Engineer: The target is a heavy-metal-associated domain-containing protein from Actinomycetes: MSADYSVSGLTCGSCAGRVSSAIGALDGVNDVQIALVPGGTSTVSVTSSQPISQASVRDAVEKAGYQLTTA

The starting antibody Fv is: VH: EVQLEESGPELVRPGTSVKISCKASGYTFTGDILGWVKQRPGHGFEWIGDIVLKNGNPTNNEKFRGKAILTADTSSSTAYMQLSSLTSEDSAVYFCARGSGTPESLGYWGQGTSVTVSS VL: DIVLTQAAFSNPVTLGASASISCRSSKSLLDSNGYTFLYWYLQKPGQSPQLLIYQASNRYSGAPDRFSGSGSGTDFTLRISRVEAEDVGVYYCAQALEDPPTFGGGTKLEIK

Where do they meet?

Analyst: All structures and binding changes here are computed, with no measurement to confirm them. Numbering is sequential along each chain; antibody residues carry VH or VL, and unlabelled residues are the target's. VL covers C12, the helix residues G13 and S14, and the stretch from I34 to P38. VH meets K63, G65, Y66, P38 and G39. VH D50 and VL D99 both form salt bridges with R18.

Engineer: Does VH I33->Y + VL D31->E + VL F37->L + VL L97->M weaken binding?

Analyst: Yes, predicted binding falls sharply, and the mutant has no reliable pose. In the parent, VH I33 lies against G65 and Y66, and VL F37 against C12, G13, L36 and P38. Resizing either could spoil the fit.

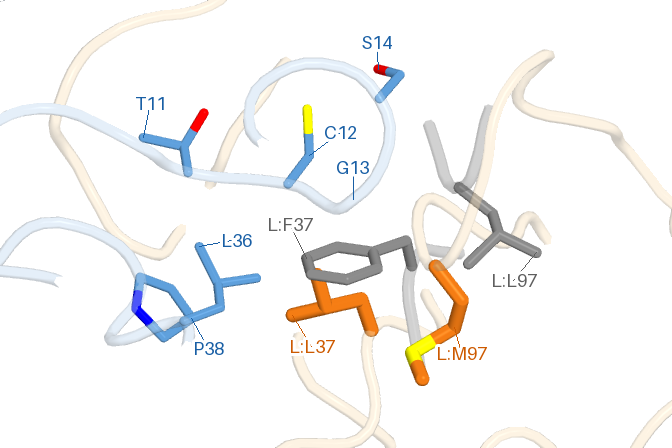
VL F37->L + VL L97->M near C12, S14, L36 and P38, with old side chains gray, new ones orange and target residues blue. Dashes in these pictures mark polar contacts in a single prediction; the description keeps to bonds found in a majority of the models.

Engineer: What does VH T59->W + VH G101->N + VL N33->Y do to affinity?

Analyst: It raises predicted affinity, making this mutant the parent. In CDR-L1, VL Y33 gives up hydrogen bonds to the I34 and L36 backbone and rests against I34 and A35. VH W59 offers R18 an aromatic surface, and VH N101 settles against G9. Broader packing may explain the gain.

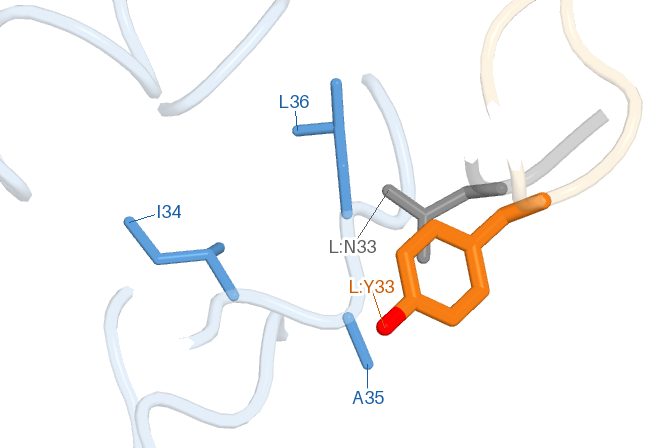
VL N33->Y beside I34, A35 and L36.

Engineer: How would VH P58->T + VL A96->Y + VL D99->E change the interaction?

Analyst: It would weaken it greatly, by prediction. VL Y96 keeps the backbone bonds to G13 and S14, but VL E99 loses the R18 salt bridge. The longer acid may misplace its charge, or tyrosine may be too bulky beside C12.

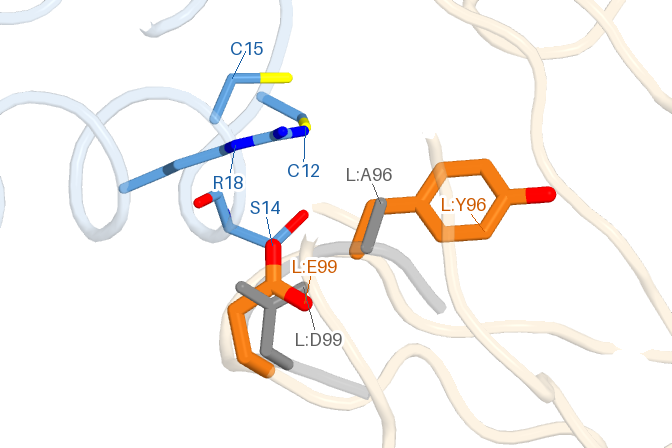
VL A96->Y + VL D99->E near C12, S14 and R18.

Engineer: Does VH D32->P + VH G99->D + VL A96->L do anything to binding at all?

Analyst: Yes, it strengthens modelled binding, and this becomes the parent. Previously idle positions join in: VH P32 meets G65 and Y66, while VH D99 hydrogen-bonds to T11, as VH S105 now does too. VL L96 preserves the C12 packing and backbone bonds. Giving the T11 hydroxyl polar partners plausibly helps.

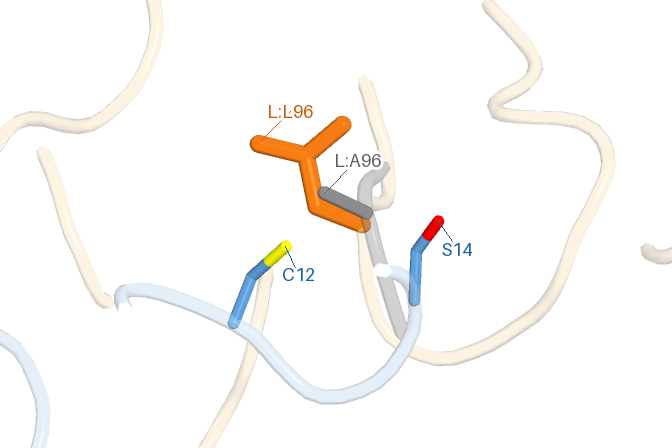
VL A96->L beside C12 and S14.

Engineer: Does VH D50->M + VH V52->H + VL D99->S weaken binding?

Analyst: Yes, severely in the prediction, with no dependable pose. Both acids that pair with R18 disappear, a likely cause, though histidine also replaces a compact valine against G65.

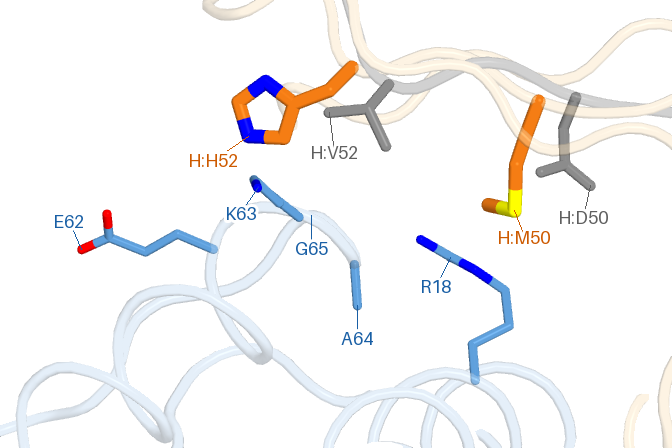
VH V52->H + VH D50->M near R18, K63 and G65.

Engineer: What does VH W59->T + VL Y33->N + VL E98->D do to affinity?

Analyst: It leaves predicted affinity about the same, so the parent stays. VH T59 only grazes R18, VL N33 keeps A35 but loses I34, and VL position 98 remains peripheral. Neither aromatic appears essential in this setting.

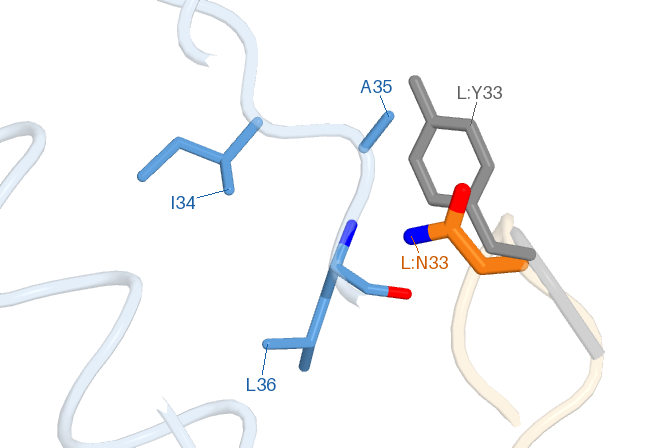
VL Y33->N beside I34, A35 and L36.

Engineer: How would VH F29->S + VL L30->V + VL Y60->H + VL L97->S change the interaction?

Analyst: It is expected to strengthen it, and the mutant becomes the parent. Only VL S97 touches the target, keeping leucine's backbone bond to S14. VL Y33 shifts from A35 onto G13, A16 and L36, so the benefit may be indirect, through loop positioning.

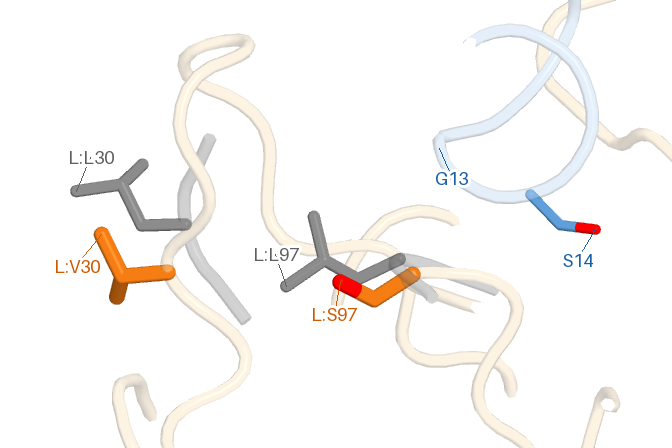
VL L97->S + VL L30->V with G13 and S14.

Engineer: Does VH T30->N + VH D50->P + VH P103->F + VL Y39->L affect binding at all?

Analyst: Yes, computed binding is far weaker, and the pose is uncertain. Proline removes an acid facing R18 and may distort the backbone, while phenylalanine adds bulk where VH P103 meets P38. The other positions only skim the target in the parent.

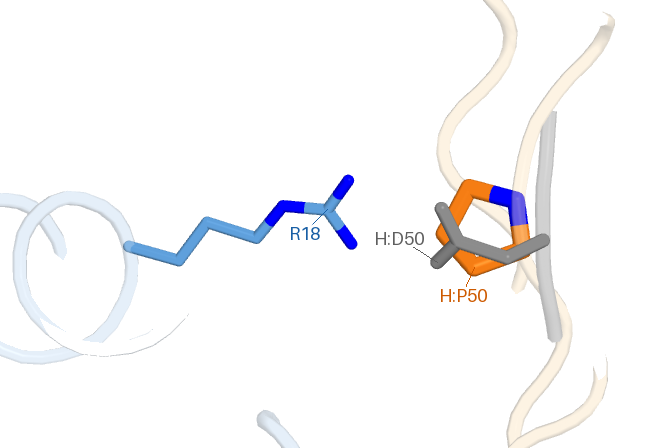
VH D50->P near R18, with the mutant laid onto the parent's pose.

Engineer: Does VH P58->T + VH S100->A + VL P101->V weaken binding?

Analyst: Yes, it is predicted to. Neither VH position holds the target before or after, and VL position 101 still just brushes S14. The contacts don't explain this loss.

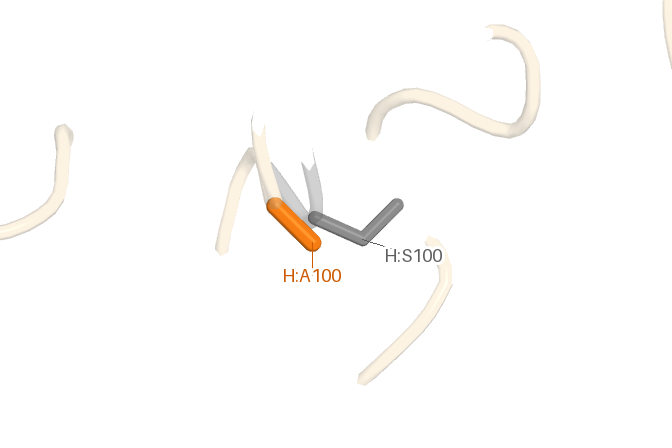
VH S100->A, with no target residue close enough to draw.

Engineer: What does VH V52->F + VL Y33->N + VL S97->D do to affinity?

Analyst: It greatly reduces predicted affinity. VL N33 retains only L36 from the tyrosine's patch, while VL D97 keeps the S14 backbone bond. VH F52 still meets G65, but its bulk may displace CDR-H2: VH N55 loses its K63 hydrogen bond and VH N57 its K63 packing. VH P103 also comes off P38.

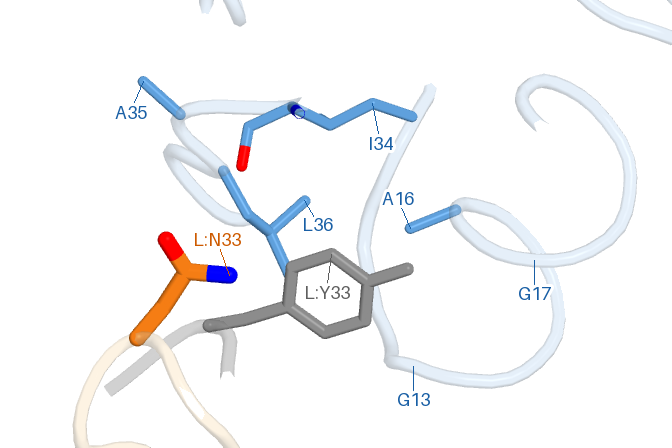
VL Y33->N near G13, A16, I34 and L36.

Engineer: How would VH D50->E + VL D31->Q + VL D99->S change the interaction?

Analyst: It would weaken it, as modelled. VH E50 still pairs with R18, and VL Q31 stays marginal. VL S99 loses both the R18 salt bridge and the S14 hydrogen bond, and the VL S97 bond to S14 goes too. That suggests the missing VL aspartate is responsible.

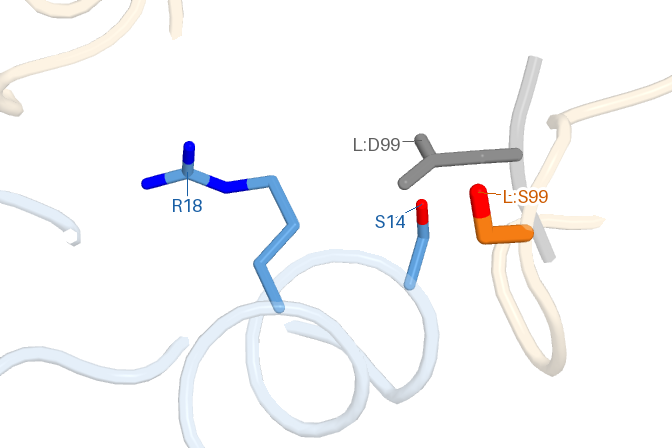
VL D99->S beside S14 and R18.

Engineer: Does VH K54->T + VH P58->T + VH L106->E do anything to binding?

Analyst: Not really, it is predicted to be neutral, and the parent stays. None of these positions contacts the target steadily, before or after. Gains and losses elsewhere may cancel.

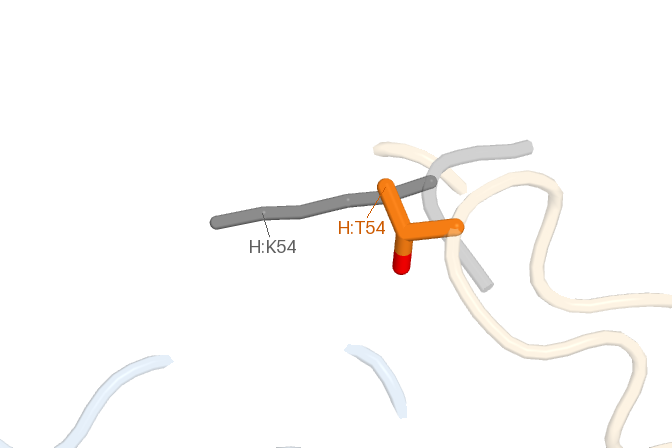
VH K54->T, with no target residue near enough to show.

Engineer: Does VH P32->L + VH W59->Q + VL L96->Y weaken binding?

Analyst: Yes, the predicted loss is large. VH L32 lets go of G65, while VH Q59 stays against R18. VL Y96 keeps leucine's contacts, but VL Y33 leaves G13 and A16, and VH N55 loses its K63 bond. Extra bulk beside C12 could be shifting the fit.

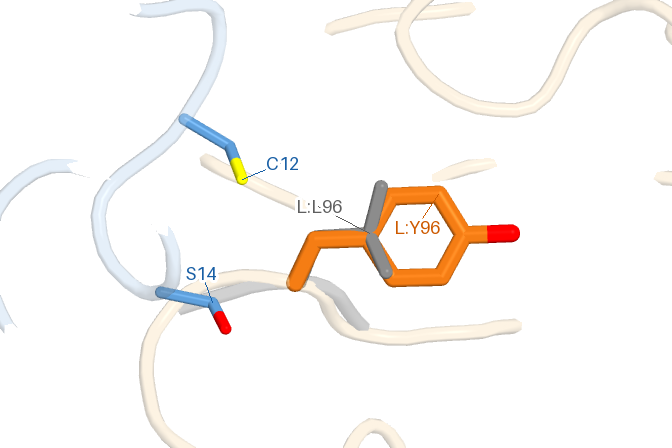
VL L96->Y beside C12 and S14.

Engineer: What does VH N55->T + VH P103->M + VH S105->N + VL P101->R do to affinity?

Analyst: Computed affinity hardly moves, so the parent is kept. The VH replacements maintain contact with K63, P38 and T11 respectively, although VH D99 loses its T11 bond. VL R101 gains a hydrogen bond to S14 but brings positive charge near R18, perhaps offsetting it.

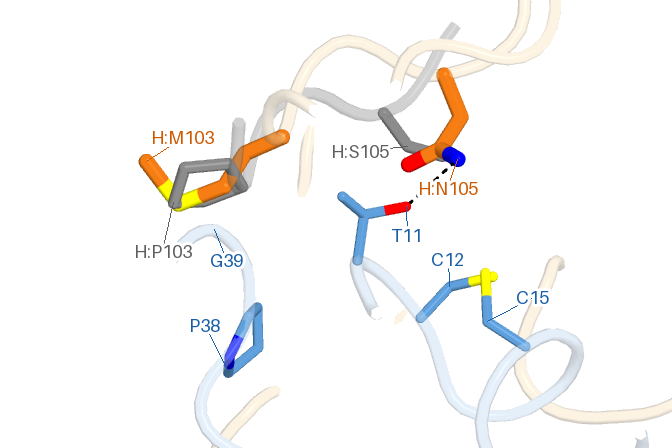
VH P103->M + VH S105->N near T11, C12 and P38.

Engineer: How would VH N57->D + VH P103->A + VL Y33->N change the interaction?

Analyst: It is expected to weaken it. VH D57 trades a bond to the K63 backbone for a salt bridge with that lysine. The smaller VH A103 scarcely reaches P38, and VL N33 only grazes A35 and L36. Lost packing may outweigh the new charge pair.

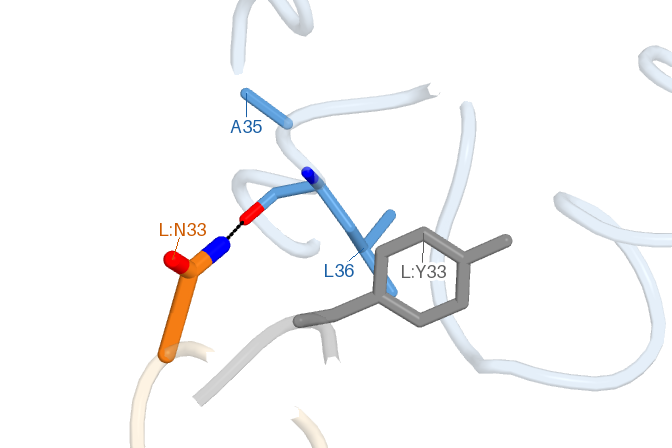
VL Y33->N near A35 and L36, with the parent laid onto the mutant's pose.

Engineer: Which design comes out best?

Analyst: The current parent, with a confidently modelled interface and far better predicted binding than the start. It carries VH F29->S + D32->P + T59->W + G99->D + G101->N and VL L30->V + N33->Y + Y60->H + A96->L + L97->S.

Its sequence is: VH: EVQLEESGPELVRPGTSVKISCKASGYTSTGPILGWVKQRPGHGFEWIGDIVLKNGNPWNNEKFRGKAILTADTSSSTAYMQLSSLTSEDSAVYFCARDSNTPESLGYWGQGTSVTVSS VL: DIVLTQAAFSNPVTLGASASISCRSSKSLVDSYGYTFLYWYLQKPGQSPQLLIYQASNRHSGAPDRFSGSGSGTDFTLRISRVEAEDVGVYYCAQLSEDPPTFGGGTKLEIK

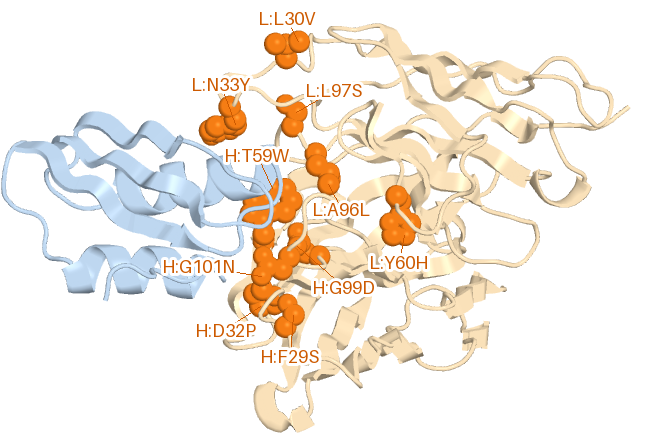
The final complex, with the target pale blue, the binder pale orange and side chains that differ from the start as orange spheres.

Engineer: What does this target want from a binder?

Analyst: The changes come in groups, so individual preferences are inferences. The predictions favor acids at VH 50 and VL 99 around R18, particularly aspartate at VL 99. They favor hydrogen-bonding side chains at VH 99 and VH 105 for T11, and at VH 55 and VH 57 for the K63 backbone. VL L96 and VL S97 hold the G13 and S14 region through backbone bonds.

For packing, they favor compact nonpolar residues at VH 32, VH 33 and VH 52 over G65 and Y66, and proline or methionine at VH 103 against P38. Aromatics at VL 33, VL 35 and VL 37 suit the patch around L36 and P38, though one mutant tolerates VL N33. They argue against removing either acid beside R18, or placing rings at VH 52 or tyrosine at VL 96.